The starting design is a 76-residue helical minibinder directed at an alpha glucuronidase N-terminal domain-containing protein from Fusarium.

Starting design: MKKDIKELLKIFKFMKRIVEKGEFNEKNIKQLKIYQRKLKKIMRKVKKSNDLKLIRLVFRIYIMVNALLYYWDQNQ

Target: MLFRTAVVSSLALYGLAVAETGIDGWLRYKKLPYKAADNFKHPKSIITLNATKSSPVYTAGTELQDAFAGIFGEQVPRRFKGCDHQNSIIVGTLDAYHDACGKAQIPAVIEEDGFWLSTKGGSVKIVGHNERGALYGAFEYSSMLSQGNFSDISYVSNPTNAIRWTNE

Structure prediction before any mutation:
């Protein structure tokens, strides 16, 4: 009791939480009866275009790998270059995607922190205006997977107007 | 931000307890829905922070809460 301090910084609290609760082991995307996606074809690779360690796109790739490992028990390898529409997930900024894959028919303009998420055309495309947008798209796809949602989709998600906190 | 992290830990511990003990009932689901709304607010703040570790933690907790609520709805 005498050694308890009243205030800890955000980084210290985060580190303490991970150590005390085993959050990393517990948050591995499992324990739910995901309806068997009997026809869901697991990707052969996750391509994080131009990602460098500690970047948001690199983090997006790690989150996707963890999601497939936890939800499906699948080890999905990571690649950092190329364009492969034969059962892959391609993650990057719009510029990186165009450089690797050429122009795509994207249904709307991708705004800052926005993303295009598409499951059409043999690959999953998670393309952000910027790297944070791609990361948010990766979380959106991971959330879909965790809920057994394997819908065939293509859409752009943007922060609406200038006030992003009012959007659902 | 310090207050938001304490709330995240509370949400995680609650979620962990009900999952490990199998305490899926209307009371606990109602509380998970409250926590889901609080997580949305925390996510909006954390997205602005550039702290990738914190962003990852918040999103993982949020995704798991969503999955638990989905599981409950499918088994009603």
């Amino acid at each position: 009791m005498l050694f308890r301090t009243a205030v800890v910084s955000s980084l210290a609290l985060y580190g303490l939480a991970v150590a005390e609760t085993g959050i990393d082991g517990w948050l591995r995307y499992k324990k739910l009866p995901y309806k068997a996606a009997d026809n869901f074809k697991h990707p052969k690779s996750i391509i994080t275009l131009n990602a460098t360690k500690s970047s948001p796109v690199y983090t997006a790739g790690t989150e996707l790998q963890d999601a497939f490992a936890g939800i499906f028990g699948e080890q999905v390898p990571r690649r950092f270059k190329g364009c492969d529409h034969q059962n892959s997930i391609i993650v990057g900024t719009l510029d990186a995607y165009h450089d690797a894959c050429g122009k795509a028919q994207i249904p709307a303009v991708i705004e800052e922190d926005g993303f295009w998420l598409s499951t059409k055309g043999g690959s999953v495309k998670i393309v952000g205006h910027n790297e944070r947008g791609a990361l948010y798209g990766a979380f959106e796809y991971s959330s879909m997977l965790s809920q057994g949602n394997f819908s065939d989709i293509s859409y752009v998600s943007n922060p609406t107007n200038a006030i992003r906190w009012t959007n659902e | 931000m310090k207050k938001d992290i304490k709330e995240l830990l509370k949400i995680f511990k609650f979620m962990k307890r009900i999952v490990e003990k199998g305490e899926f009932n209307e009371k606990n689901i109602k509380q998970l829905k409250i926590y889901q709304r609080k997580l949305k607010k925390i996510m909006r703040k954390v997205k602005k922070s550039n702290d990738l570790k914190l962003i990852r933690l918040v999103f993982r907790i949020y995704i798991m809460v969503n999955a638990l609520l989905y599981y409950w709805d499918q088994n009603q």

All structures and changes in binding described here are computational predictions, not experimental observations. The binder's first helix lies against target Trp26 and its neighbors, and the second touches target Tyr136. The third mixes nonpolar contacts with salt bridges from Arg56 and Arg60 to target Glu63 and Asp66. Each variant is built on the reference, the best design so far, and compared with it.

The first variant changes binder Leu52 to Phe, and computed binding goes down. Leu52, at the start of the third helix, rests on target Pro56. The larger ring may fit poorly there, but the variant has no reliable pose to confirm this.

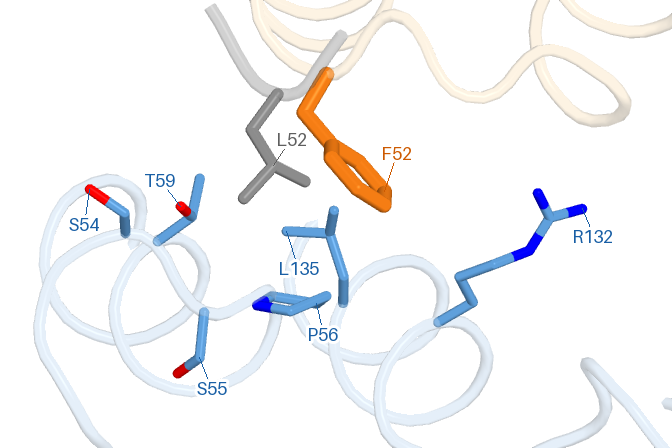
Leu52 to Phe near target Pro56, Thr59 and Arg132, with the old side chain gray, the new one orange and target residues blue. Here and below, any dashes link polar atoms that lie close in one sampled model; a bond that most other predictions lack is treated as absent in the text.

With Lys53 to Leu and Arg60 to Tyr, predicted affinity is far lower. In the reference, Lys53 contacts target Tyr14, while Arg60 pairs with target Glu63 and Asp66 and hydrogen-bonds to the Leu27 backbone. Tyrosine cannot replace that charge, a plausible cause, although the edits are not separated and the new pose is uncertain.

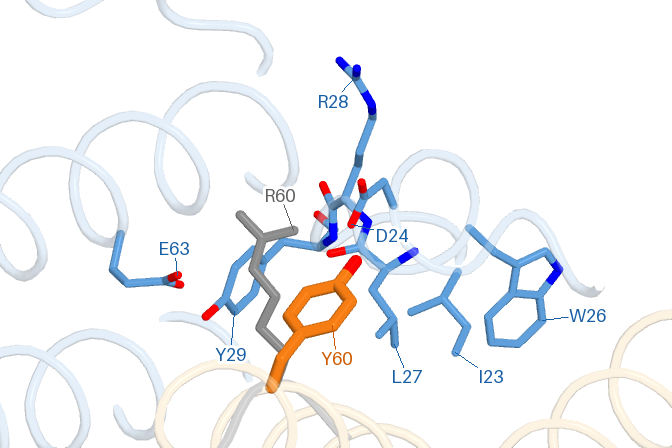
Arg60 to Tyr, laid onto the reference pose, near target Leu27, Tyr29 and Glu63.

Changing Arg60 to Glu and Gln74 to Phe sends computed binding sharply down. Binder Gln74 has no lasting target contact, so the likelier cause is a negative charge facing target Glu63 and Asp66. This variant also cannot be placed reliably.

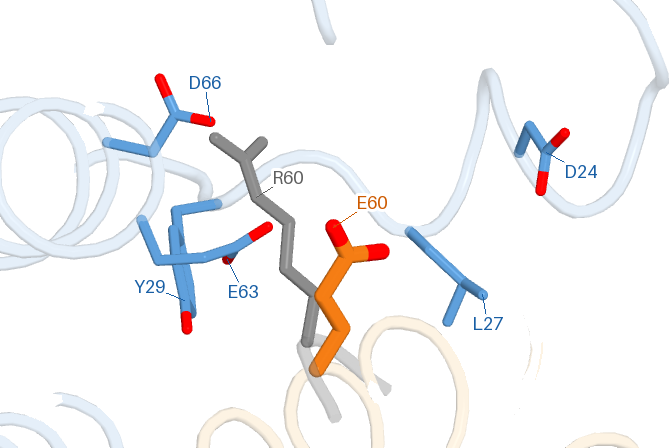
Arg60 to Glu near target Asp24, Glu63 and Asp66.

The variant with Leu9 to Lys and Leu57 to Met is predicted to bind much more tightly and becomes the reference. Position 9, in the first helix, gives up its contact with target Ala17, while position 57 leaves target Tyr14 but stays against Ile23. The binder resettles so that Arg56 touches target Ile23, Arg60 hydrogen-bonds to that residue's backbone, and Tyr71 bonds to the backbone of target Ser146. Flexible methionine may let the third helix seat better, or lysine may release the first; neither edit is tested alone.

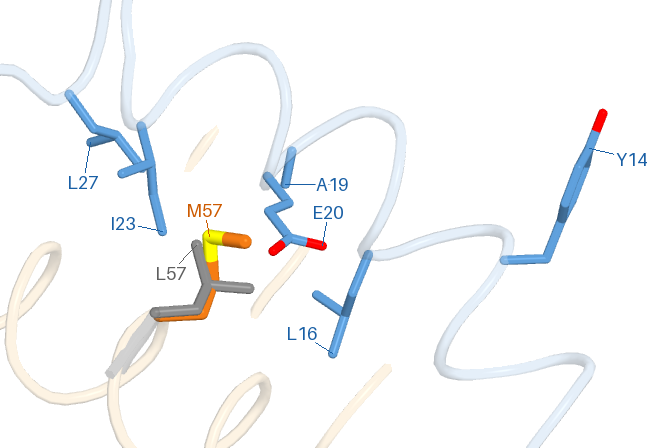
Leu57 to Met among target Tyr14, Leu16, Ile23 and Leu27.

When Lys40 goes to Arg and Arg60 to Lys, the modelled interface deteriorates greatly. Position 40, in the second helix, only grazes the target either way. Lys60 keeps the salt bridges but loses the hydrogen bonds to the backbone of target Ile23 and Leu27, along with the packing, and the pose moves. Charge alone thus seems insufficient: arginine's broad, flat end can engage acids and backbone at once.

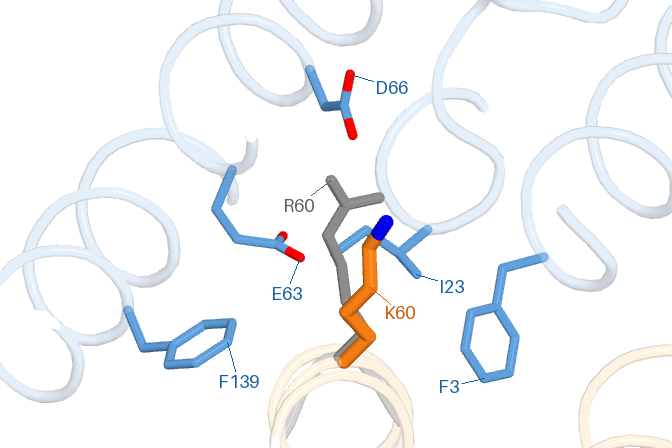
Arg60 to Lys near target Ile23, Glu63 and Asp66, with the old binder laid onto the new pose.

Met64 to Gln comes out ahead in the prediction and is carried forward. In an adjusted pose, this third-helix position still lies against target Trp26 and Leu27, and now also hydrogen-bonds to the backbone of target Leu27 and Arg28. Glutamine has about methionine's reach, and its amide probably satisfies polar groups that the target loop leaves exposed.

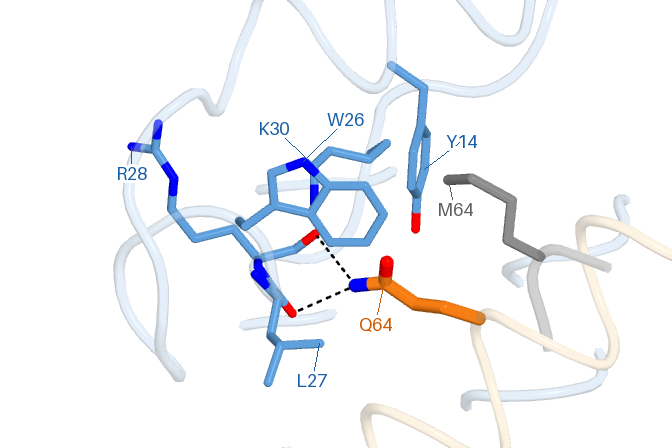
Met64 to Gln beside target Trp26, Leu27 and Arg28.

Ser49 to Thr gives a far lower predicted affinity. Both residues, in the loop before the third helix, merely brush target Arg132. The binder moves and Arg60 stops packing against target Ile23, but the local contacts do not explain so large a loss.

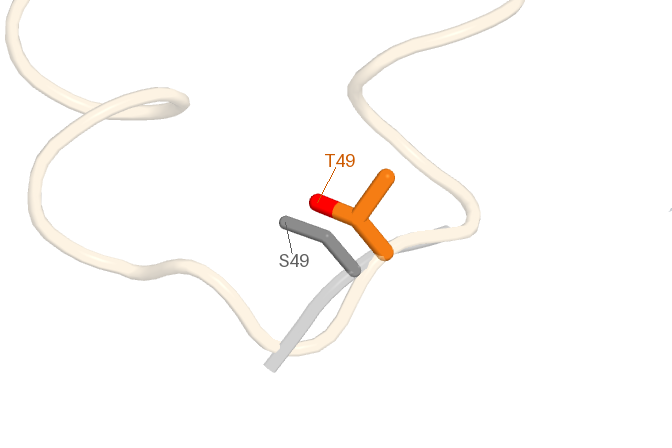
Ser49 to Thr, with no target residue near enough to be drawn.

Computed binding drops steeply with Phe12 to Tyr and Gln64 to Leu. Tyr12 keeps target Trp26 but loses Leu27, while Leu64 keeps only Leu27 and has no side-chain group to bond with the target backbone. Binder Val19 and Glu20 also come away from target Trp26. Either edit could loosen the hold on this loop.

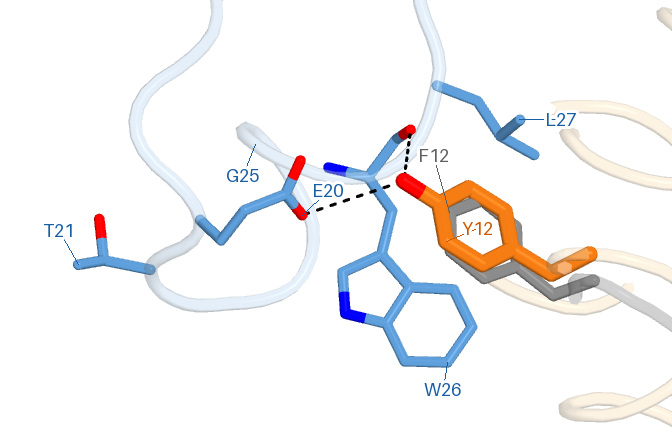
Phe12 to Tyr near target Thr21, Trp26 and Leu27.

Pairing Ile61 to Ser with Gln64 to Ala leaves the variant far behind in the prediction. Ser61 trades packing against target Leu27 for a hydrogen bond to Trp26, and Ala64 hardly reaches the target, forfeiting glutamine's hydrogen bonds. The smaller side chains probably leave Leu27 poorly covered. The altered pose also brings binder Lys48 near the like charge of target Arg132.

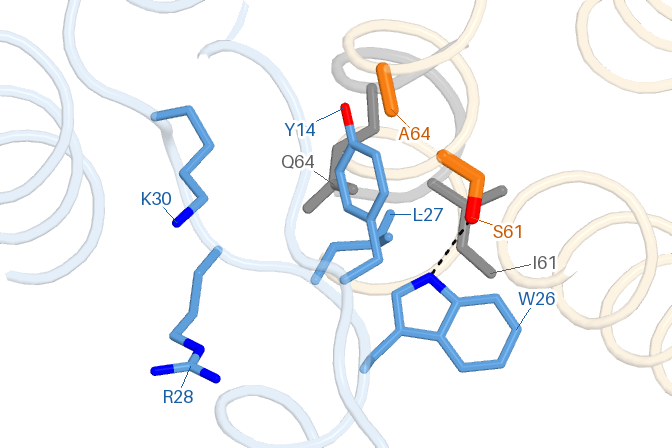
Gln64 to Ala and Ile61 to Ser near target Tyr14, Trp26 and Leu27.

With Lys16 to Tyr and Gly22 to Gln, the binder is predicted to bind much more weakly. Position 16 moves from target Trp26 to Gly15 and Leu16, and Gln22, in a binder loop, picks up target Val8. Binder Met15, Val19 and Glu20 all lose Trp26 too, and the new contacts apparently do not compensate.

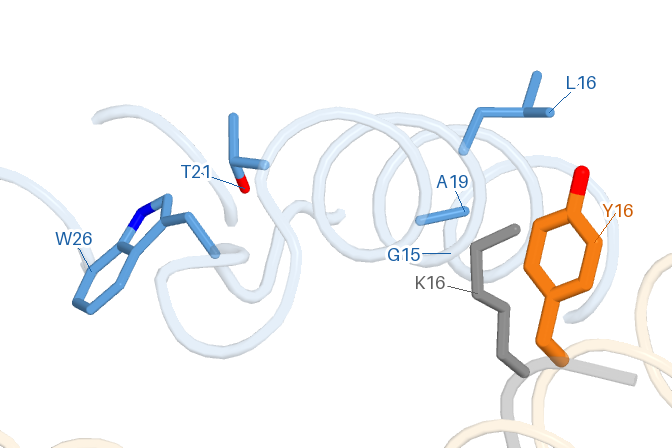
Lys16 to Tyr near target Gly15, Leu16 and Trp26.

Gly22 to Asp together with Tyr70 to Gln lowers predicted affinity. Position 22 still makes no stable target contact, and position 70 still meets target Gln147. As the pose changes, binder Tyr71 loses its hydrogen bond to the backbone of target Ser146, which may contribute; the edited residues' own contacts explain little.

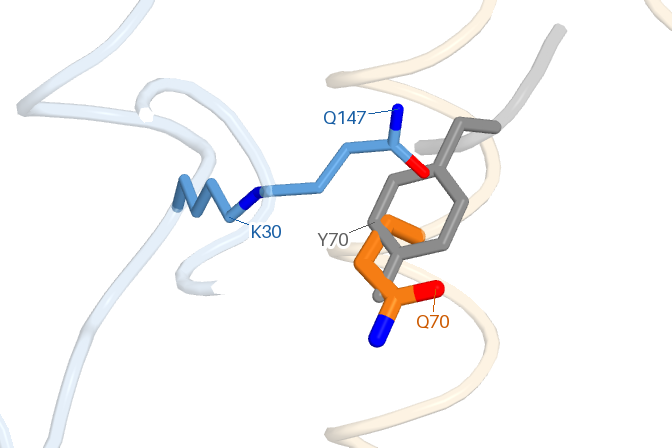
Tyr70 to Gln near target Lys30 and Gln147.

The modelled interface deteriorates with Lys16 to Glu and Ala67 to Met. The longer Met67 reaches target Tyr34, Ile71 and Ser146, but position 16 slips from target Trp26 to Leu27, and binder Met15, Val19 and Glu20 again let go of Trp26. Added packing on the third helix seems not to repay that loss on the first.

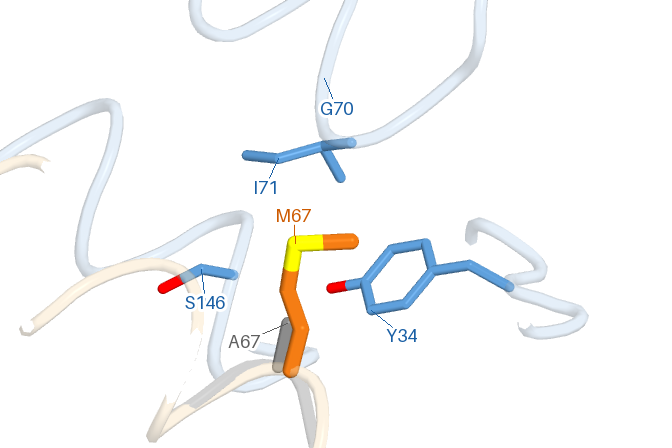
Ala67 to Met near target Tyr34, Ile71 and Ser146, with the old binder laid onto the new pose.

After Met15 to Pro and Ile63 to Leu, computed binding goes down by a large margin. Position 15 loses target Trp26, as do binder Lys16 and Val19, perhaps because proline disrupts the first helix. Ile63 sits against target Tyr29, Phe139 and Ser143, whereas the differently branched Leu63 meets Ser142 instead. Both edits may contribute.

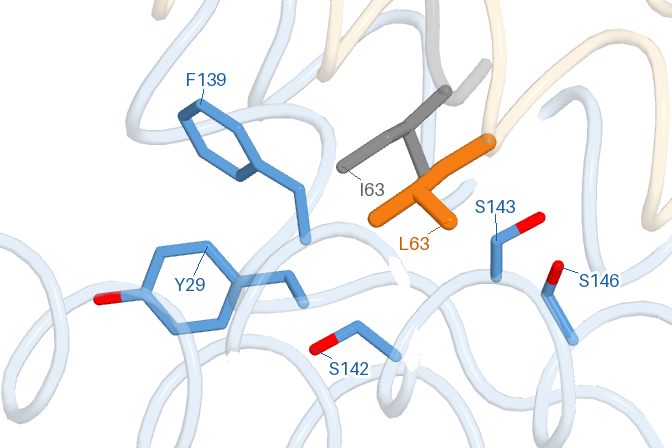
Ile63 to Leu among target Tyr29, Phe139, Ser142 and Ser143.

Predicted affinity is higher with Val58 to Ala and Leu68 to Tyr, and both edits join the reference. Neither original residue contacts the target steadily, nor does Ala58. Tyr68, however, reaches target Leu32, and binder Gln64 gains a hydrogen bond to target Lys30. The longer aromatic side chain plausibly extends the interface, although its effect is not isolated.

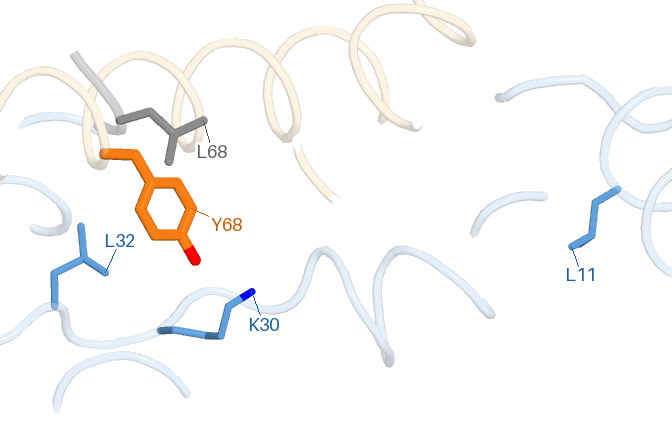
Leu68 to Tyr near target Leu11, Lys30 and Leu32.

Met57 to Phe combined with Arg60 to Gln comes out far behind in the prediction. Met57 by now lies against target Leu16 and Leu27, whereas the rigid Phe57 finds no lasting contact. Neutral Gln60 keeps only a hydrogen bond to target Glu63, and binder Arg56 loses target Asp66 and Phe139. The weakened charged network is a likely cause.

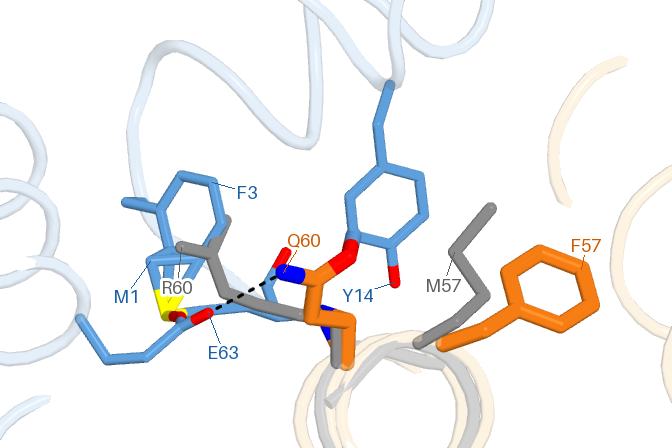
Arg60 to Gln and Met57 to Phe near target Tyr14 and Glu63, with the old binder laid onto the new pose.

The best design carries Leu9 to Lys, Leu57 to Met, Val58 to Ala, Met64 to Gln and Leu68 to Tyr. It is predicted to bind much more tightly than the starting design, with a confidently modelled interface.

Final design: MKKDIKELKKIFKFMKRIVEKGEFNEKNIKQLKIYQRKLKKIMRKVKKSNDLKLIRMAFRIYIQVNAYLYYWDQNQ

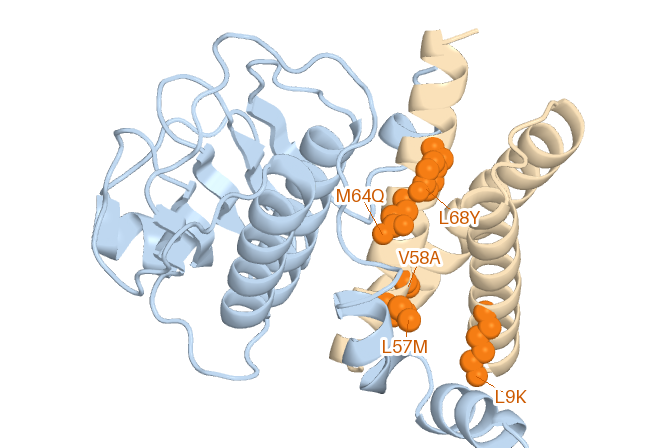
The final complex, with the target pale blue, the binder pale orange and side chains that differ from the start as orange spheres.

The predictions favor a binder that holds both the target's Trp26 to Lys30 loop and its acidic Glu63 and Asp66. Binder Arg56 and Arg60 serve the acids, and Arg60 also bonds to target backbone; every variant replacing it, always alongside another edit, falls far behind. Glutamine suits position 64, where it both packs and hydrogen-bonds. Around these, the favored binder has nonpolar Met57 and Ile61 against target Leu27, Phe59 and Ile63 against target Phe139, and tyrosines at 68, 70 and 71 along the edge. Its Phe12, Met15, Lys16, Val19 and Glu20 surround target Trp26. The predictions disfavor edits that draw the first helix off that tryptophan, shrink positions 61 and 64 together, or place threonine at 49 or phenylalanine at 52.